**A nanobody against a recombinase family protein from Kribbella qitaiheensis**

One leucine stands out at this site. It sits near the start of a target helix, and six binder side chains crowd against it. The target is a recombinase family protein, possibly one domain of the full sequence, and the binder is a nanobody, a single antibody domain with three variable loops (CDR1 to CDR3).

Target sequence: MTILAENSVSTGQKPAPYVAAYIRRHVLMTPREMAQAQQGIIAFARARGLEIAEIFVEELETVPDAFARMAEKLHGTGERVVILPGVHHLAGLGTPPLVALQAFTADGVQVLIAGHVE

Starting binder sequence: QVKLEESGGGLVQAGGSLRLSCAASGSTSIFEEMGWFRQAPGKEREFVADIDSSGRYKYYADSVKGRFTIYRDNYKNTVYLQMNSLKPEDTAVYYCNALLDEPVDFYWGQGTQVTVSS

Co-folded model of the target and the binder:
Amino acid sequence: MTILAENSVSTGQKPAPYVAAYIRRHVLMTPREMAQAQQGIIAFARARGLEIAEIFVEELETVPDAFARMAEKLHGTGERVVILPGVHHLAGLGTPPLVALQAFTADGVQVLIAGHVE
Amino acid sequence: QVKLEESGGGLVQAGGSLRLSCAASGSTSIFEEMGWFRQAPGKEREFVADIDSSGRYKYYADSVKGRFTIYRDNYKNTVYLQMNSLKPEDTAVYYCNALLDEPVDFYWGQGTQVTVSS
């Protein structure tokens, strides 16, 4: 139980988590609402001391290429976090949003939901 | 502690209707996502429907679209599944699933049996 060596000069710190954000433009969202969602995610991360490495944005009527690129980045080691403006941003990926969220947590990815800026 | 309690299952003839309810207790927070899965004997659990916290974003499995309707009452912390035009292949145990965020965590009910006879 006595770990006296830890009283000495500090060792290196744990690597910072890789933090991604994902926003899919839903058919109900205006460009203003998209901008508000991005600003909300940035504010959400700042309030929690998280540094977003990349914001992945999907436009309407596109193949989910941004999601695929994000998923590739999430295969790294260490702590990985995904921030969403709302669960509905996972719609249209070929998997129901609740199922996609379950897959993230099963893979050890922490998911945070920022919600509205309000 | 969070608990999910399903009700409303039973035996019904093909073409009939049932309404499932899932009441959540043990949390004052609104669930970010609530939904339904089902499992027939000898098959894997499959997604049926989910609904977000606002009640505006609803998602359905293809096999139930147009027949099932999900809705929620946030005041009662309850999600409902209205099942119309039931078919024998809808026979399964139906499970409620709910998500709290920060970080994302999932809760499951014990299930309610739905049996559709011809």

Residues are numbered sequentially along each chain, not by an antibody scheme. No laboratory measurement stands behind this account: structures and outcomes alike are computed.

The leucine is the target's Leu98. In the starting model, binder residues Glu33, Phe37, Asp50, Asn97, Leu99 and Phe106 all touch it, and Asp50 also hydrogen-bonds to its backbone. Around it lies a mostly nonpolar surface: Val87, Pro96, Pro97, Val99 and Leu101, with the strand residues Val111, Leu112 and Ile113 to one side. The target's Arg48 adds a positive charge, which the binder's Glu102 meets with a salt bridge. Each mutant below is made from the incumbent, the best design so far, and is compared with it.

1. The first mutant carries Gly35Leu, at the end of CDR1. The swap is predicted to be severely harmful, and the incumbent stays. Gly35 has only a marginal contact with the target's Leu98. With leucine there, the model no longer settles on a believable way for the two proteins to dock. Glycine has no side chain, so the likeliest reason is that there is no room for the added bulk.

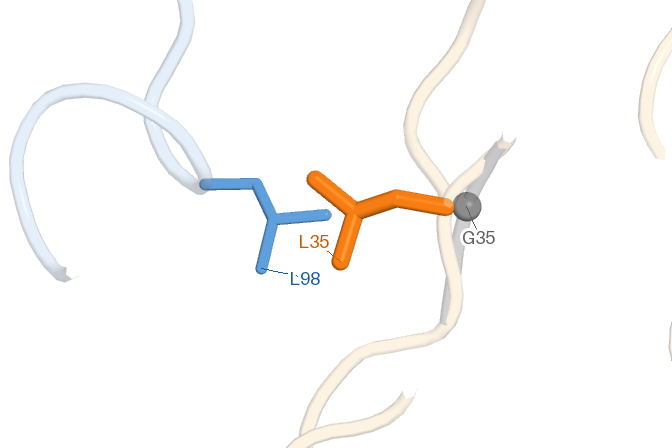
The mutant Gly35Leu laid onto the earlier design's pose near the target's Leu98, with the old side chain gray, the new one orange and the target blue. Throughout, dashed lines are the polar contacts of just the one model drawn; the text follows the consensus of the predictions, so the two can differ.

2. Three swaps in CDR2 come together: Arg56Phe, Tyr57Leu and Tyr59Ile. The set is computed to be unfavorable, so the incumbent is kept. Residue 56 has no steady partner on the target before or after. Leu57 keeps the contact with His88 and adds Ala91, while Ile59 holds Pro97 but gives up Ala91. Away from the swaps, the binder's Asn97 loses its contact with Leu98. Replacing two tyrosines with smaller side chains may weaken this edge, but the mutant cannot show which swap matters.

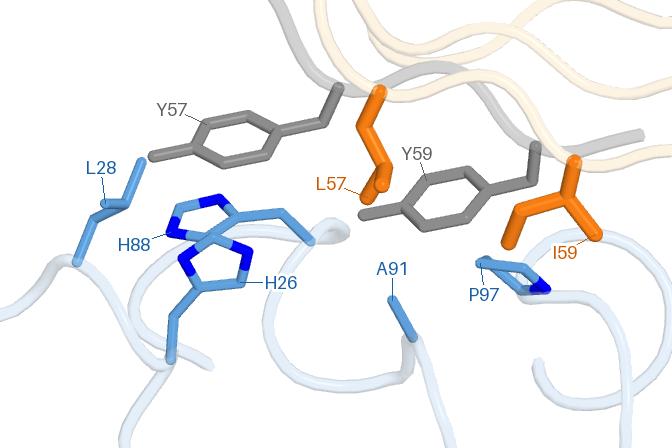
Tyr57Leu and Tyr59Ile beside the target's His26, Leu28, His88, Ala91 and Pro97.

3. The next mutant combines Glu33Tyr in CDR1, Tyr57Val in CDR2 and Leu99Phe in CDR3. Together they are predicted to be severely harmful, and nothing is carried forward. In the incumbent, Glu33 lies against Val87 and Leu98, Tyr57 against His88, and Leu99 against Leu98 and Leu101. In the mutant the model finds no dependable docking, so there are no new contacts to compare. Two of the swaps bring in aromatic rings where the surface is already crowded, which may be the trouble, though the blame cannot be divided.

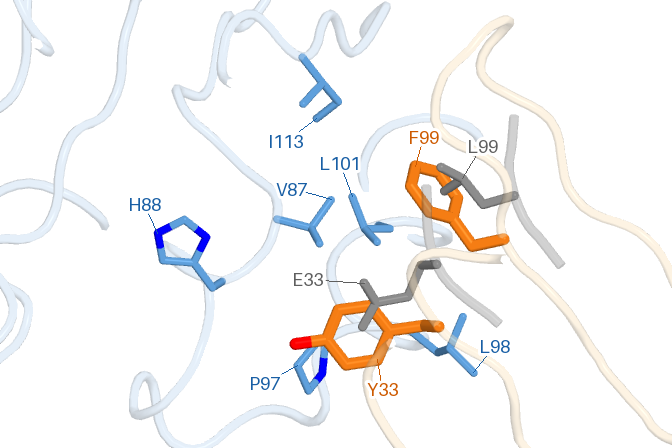
Glu33Tyr and Leu99Phe near the target's Val87, His88, Pro97, Leu98, Leu101 and Ile113.

4. Phe106Trp, in CDR3, is tried alone. This swap is computed to be unfavorable, and the incumbent remains. On paper the tryptophan looks well placed: it still touches Leu98, Leu101, Gln102 and Thr105, and it gains a hydrogen bond to Thr105. Elsewhere, however, Asn97 loses its contact with Leu98 and Val104 loses Ile113. A plausible reading is that the larger ring displaces its neighbors, costing more than the new bond returns.

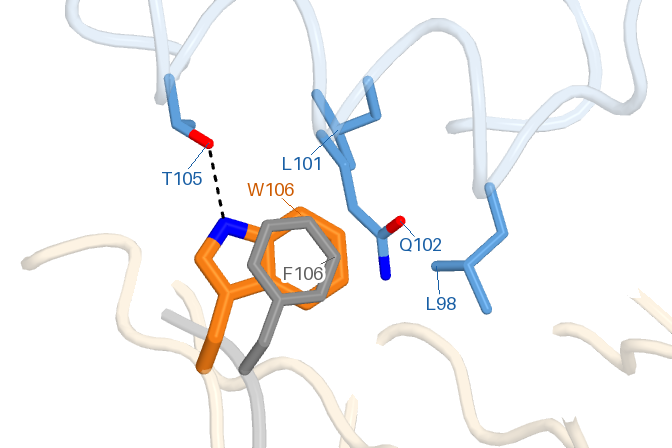
Phe106Trp among the target's Leu98, Leu101, Gln102 and Thr105.

5. Glu33Leu returns to CDR1 with a single swap. It is predicted to be helpful, and the mutant becomes the new incumbent. Glu33 already rests on Val87 and Leu98; Leu33 keeps both and reaches Pro97 as well. All three partners are nonpolar, so an uncharged, greasy side chain probably suits them better than a carboxylate does.

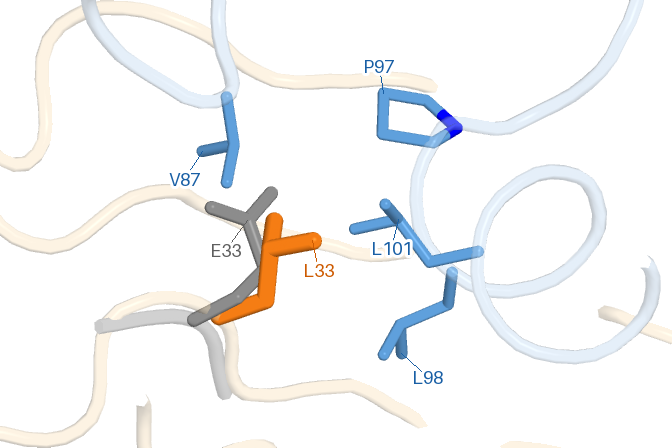
Glu33Leu facing the target's Val87, Pro97, Leu98 and Leu101.

6. Built on that design, this mutant carries Leu33Tyr in CDR1, Asp50Trp in CDR2 and Glu102Tyr in CDR3. The trio is computed to be highly unfavorable, and Leu33 stays in the incumbent. Before the swaps, Leu33 covers Val87, Pro97 and Leu98, Asp50 hydrogen-bonds to the backbone of Leu98, and Glu102 forms the salt bridge with Arg48. Afterward no reliable docking is predicted. Tyrosine cannot replace the negative charge that faces Arg48, which may contribute, but three changes at once leave the cause open.

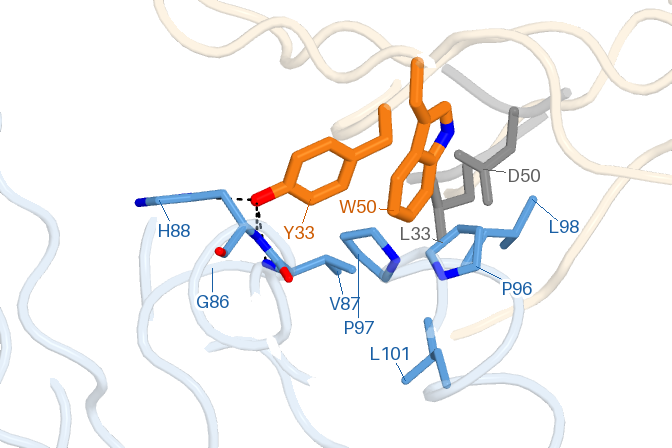
Leu33Tyr and Asp50Trp near the target's Gly86, Val87, His88, Pro96, Pro97, Leu98 and Leu101.

7. Here Tyr57Arg in CDR2 joins Asp101Ser and Phe106Arg in CDR3. The combination is predicted to be severely harmful, leaving the incumbent unchanged. The original Tyr57 meets His88, Asp101 lies against Ile113, and Phe106 fills a patch formed by Leu98, Leu101, Gln102 and Thr105. The mutant has no trustworthy pose. Placing a charged arginine where Phe106 meets two leucines is a likely contributor, though the other swaps may share the blame.

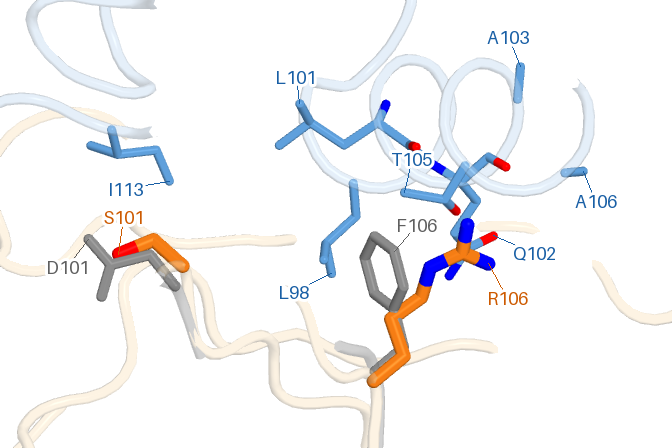
Phe106Arg and Asp101Ser laid onto the earlier design's pose near the target's Leu98, Leu101, Gln102, Ala103, Thr105, Ala106 and Ile113.

8. Asp50Gln changes one CDR2 residue. The swap is computed to be unfavorable, and Asp50 is retained. Gln50 keeps the hydrogen bond to the backbone of Leu98 and even adds contact with Pro97. Yet Tyr59 loses Pro96 and Asn97 loses Leu98. Glutamine is longer than aspartate and carries no charge; either difference could unsettle the neighbors, and the contacts do not say which.

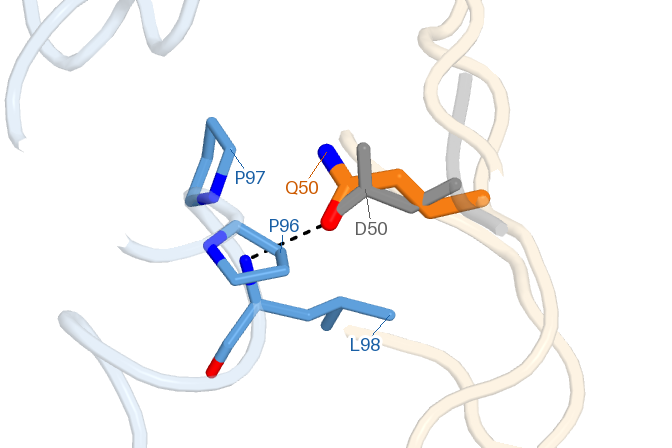
Asp50Gln beside the target's Pro96, Pro97 and Leu98.

9. Asp101Gly alters the middle of CDR3. It is predicted to be helpful, and glycine enters the incumbent. Asp101 sits against the nonpolar Ile113. Gly101 has no side chain to offer, but its backbone now hydrogen-bonds with the backbone of Ile113. Nearby, Leu99 gains Leu98, Glu102 gains Phe44 and Pro103 gains Gln110. Removing a charge from beside an isoleucine probably helps, and the loop appears to fit more closely.

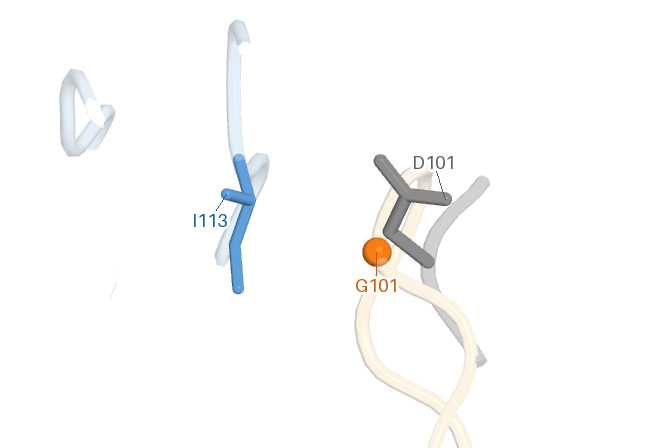
Asp101Gly at the target's Ile113.

10. Tyr57Asn in CDR2 is combined with Leu99Tyr and Gly101Tyr in CDR3. The set is computed to be highly unfavorable, and the incumbent holds. The new side chains do find partners: Asn57 stays on His88, Tyr99 touches Leu101 and hydrogen-bonds to the backbone of Val111, and Tyr101 covers Leu112, Ile113 and His116. The cost falls on Glu102, which loses Phe44 and its salt bridge with Arg48 and ends up near Glu118, a like charge. That exchange of attraction for repulsion fits the poor result, whichever swap causes it.

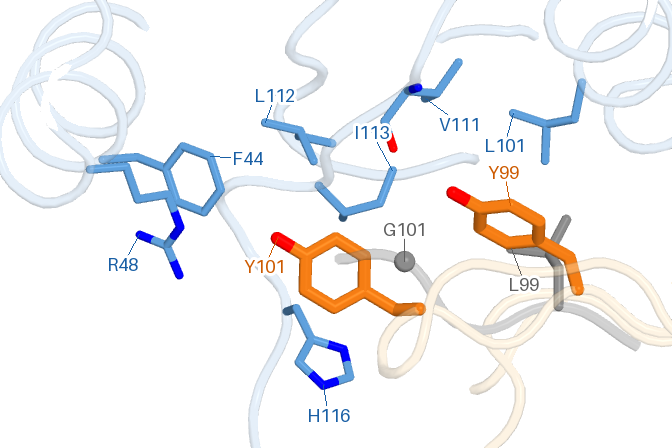
Gly101Tyr and Leu99Tyr among the target's Phe44, Arg48, Leu101, Val111, Leu112, Ile113 and His116.

11. Glu32Asp shortens an acidic side chain in CDR1. The swap is predicted to be harmless, making no real difference, and the incumbent is left as it was. Both Glu32 and Asp32 rest against Ile113. Charge and contact are both preserved, which probably explains the even result.

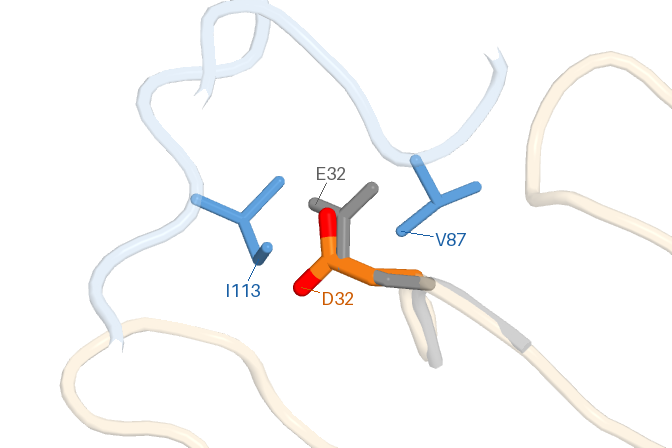
Glu32Asp near the target's Val87 and Ile113.

12. Pro103Val sits in CDR3, facing a target strand. It is computed to be neutral, so proline stays in the incumbent. Val103 keeps Gln110 and adds Leu112. Tyr57 gains Ala91, Tyr59 gains a hydrogen bond to the backbone of Gly92, and the backbone of Glu102 now bonds with that of Ile113. In exchange, Leu99 loses Leu98 and Gly101 loses its own backbone bond with Ile113. The gains and losses seem to balance.

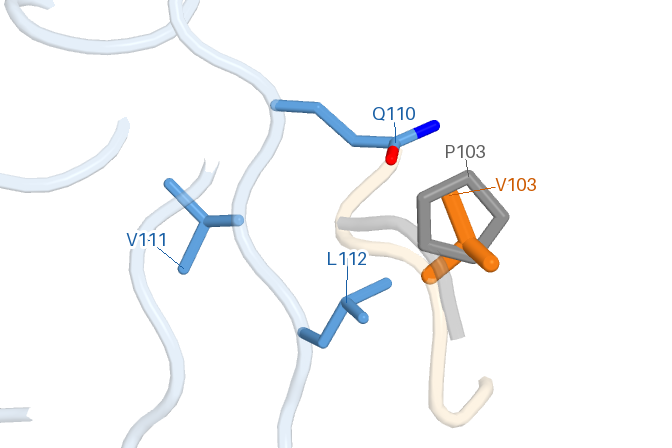
Pro103Val beside the target's Gln110, Val111 and Leu112.

13. Thr28Ser lies at the start of CDR1. The swap is predicted to be harmless, with no meaningful change, and Thr28 remains. Neither side chain has a steady partner on the target. Two small hydroxyl-bearing residues away from the contact surface would be expected to behave alike.

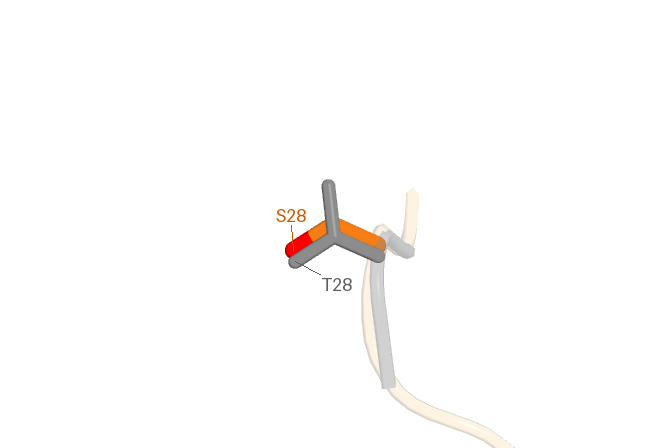
Thr28Ser, with no target residue close enough to be drawn.

14. Asp50Ile revisits the CDR2 position next to Leu98. This swap is computed to be highly unfavorable, and Asp50 is kept again. Ile50 makes no steady contact, so both the hydrogen bond to the Leu98 backbone and the packing there disappear. Leu33 also loses Pro97, while Phe37 and Phe47 both lose Val99; a new contact between Val104 and Leu101 does not make up for this. Isoleucine's side chain cannot form hydrogen bonds, which is the likely root of the loss.

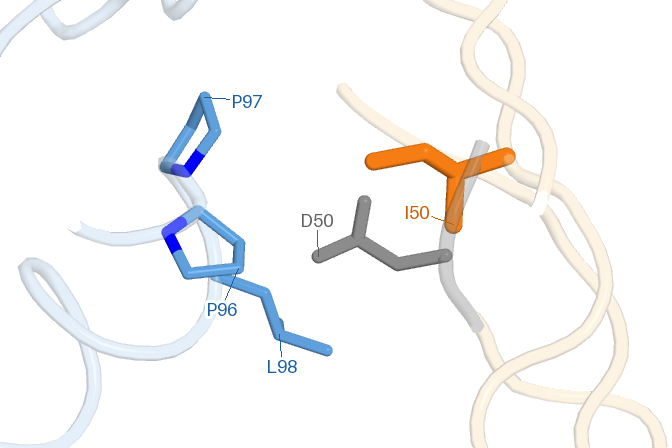
Asp50Ile near the target's Pro96, Pro97 and Leu98.

15. Leu33Tyr is now tested by itself in CDR1. It is predicted to be severely harmful, and the incumbent keeps Leu33. The leucine's contacts with Val87, Pro97 and Leu98 give way to a model with no credible docking. Tyrosine is larger and carries a polar hydroxyl, and one or both features probably suit this nonpolar spot poorly. Because the swap stands alone, the effect belongs to this position.

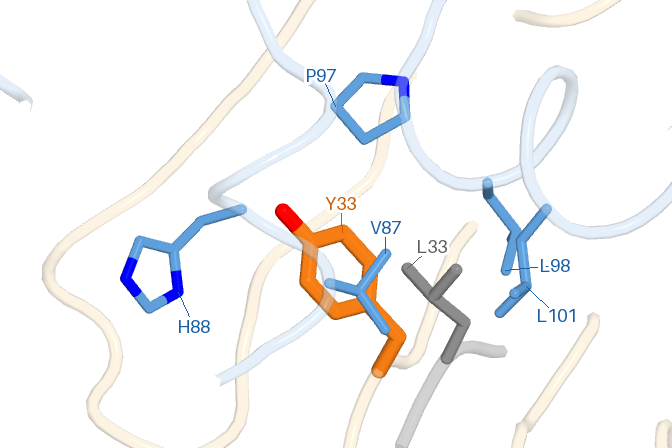
Leu33Tyr facing the target's Val87, His88, Pro97, Leu98 and Leu101.

16. Leu33Trp in CDR1 accompanies Leu99Val and Gly101Asn in CDR3. Together they are computed to be highly unfavorable, and none is adopted. The incumbent's Leu33 contacts, the hold of Leu99 on Leu98 and Leu101, and the backbone bond from Gly101 to Ile113 have no dependable counterparts in the mutant. The bulk of tryptophan at position 33 is a reasonable suspect, but the other two swaps cannot be cleared.

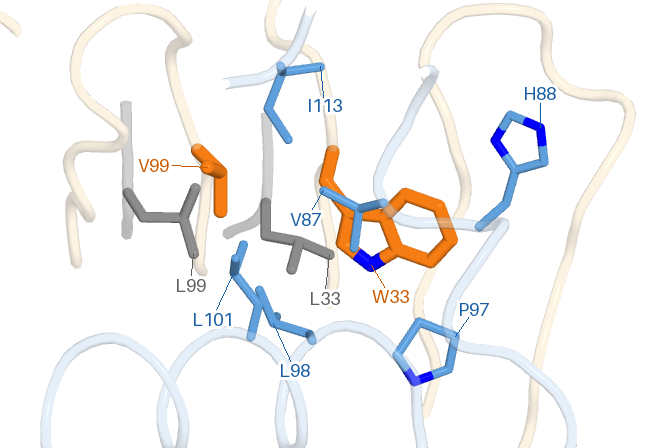
Leu33Trp and Leu99Val near the target's Val87, His88, Pro97, Leu98, Leu101 and Ile113.

17. Glu32Asp in CDR1 and Pro103Val in CDR3 reappear, now joined by Val104Ala. The trio is predicted to be helpful, and all three swaps enter the incumbent. Asp32 now hydrogen-bonds to His116, and Val103 touches Gln110 and Leu112. Ala104 gives up Thr105 and Ile113 but keeps its backbone bond with Val111. Ser29 gains a hydrogen bond to Glu118, Tyr57 gains Ala91, and Tyr59 bonds to the backbone of Gly94; Leu99 loses Leu98, and Gly101 loses its bond with Ile113. The first two swaps are neutral alone, so the gain may come from Val104Ala or from the combination. The smaller alanine perhaps lets the loop settle differently.

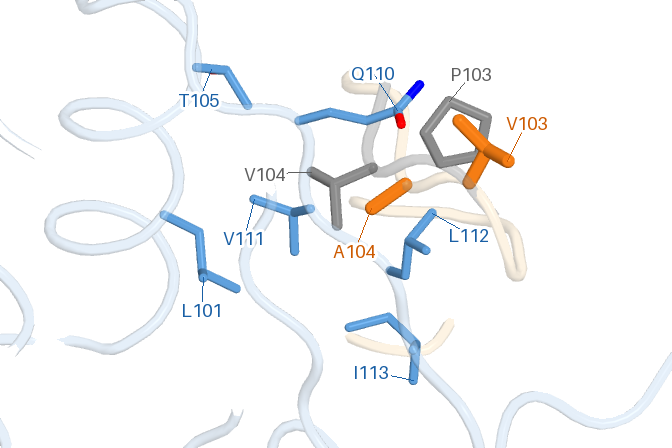
Pro103Val and Val104Ala along the target's Leu101, Thr105, Gln110, Val111, Leu112 and Ile113.

This last mutant is the overall best. It differs from the start by Glu32Asp, Glu33Leu, Asp101Gly, Pro103Val and Val104Ala, and is predicted to be far better than the starting design.

Best binder sequence: QVKLEESGGGLVQAGGSLRLSCAASGSTSIFDLMGWFRQAPGKEREFVADIDSSGRYKYYADSVKGRFTIYRDNYKNTVYLQMNSLKPEDTAVYYCNALLGEVADFYWGQGTQVTVSS

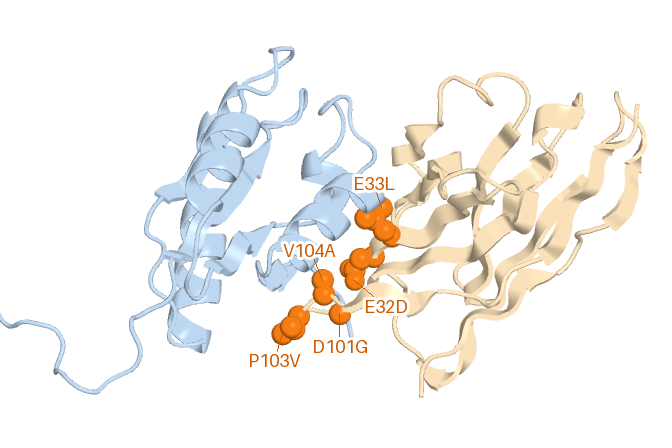
The whole complex, with the target pale blue, the binder pale orange and the side chains that differ from the start shown as orange spheres.

**What this target wants from a binder**

The predictions favor a nonpolar center with a few well-placed polar groups. At position 33, leucine suits Val87, Pro97 and Leu98 better than glutamate does. Tyrosine fails there alone, and every mutant with an aromatic residue at 33 does badly. Position 50 wants aspartate, whose side chain bonds to the Leu98 backbone: glutamine keeps that bond yet is worse, and isoleucine loses it and is much worse. Phenylalanine at 106 fills the patch around Leu98 and Leu101; tryptophan is worse, and arginine appears only in a failed combination.

Glu102 is worth keeping opposite Arg48, since both mutants that lose this salt bridge do badly, though each carries other swaps. At 101, glycine beats aspartate, while larger residues there have been tried only in company. Gly35 should stay small. Leu99 and Tyr57 have been changed only alongside other residues, so keeping them is the cautious choice rather than a proven need.

Some positions are forgiving. Either acid serves at 32, proline and valine are equivalent at 103 when swapped alone, and 28 scarcely matters. Alanine at 104 belongs to the best combination, but its own share is unknown. Above all, the predictions advise against adding bulk or charge around Leu98, and against judging a swap by its new contacts alone: several mutants gain a bond and still lose ground because their neighbors let go.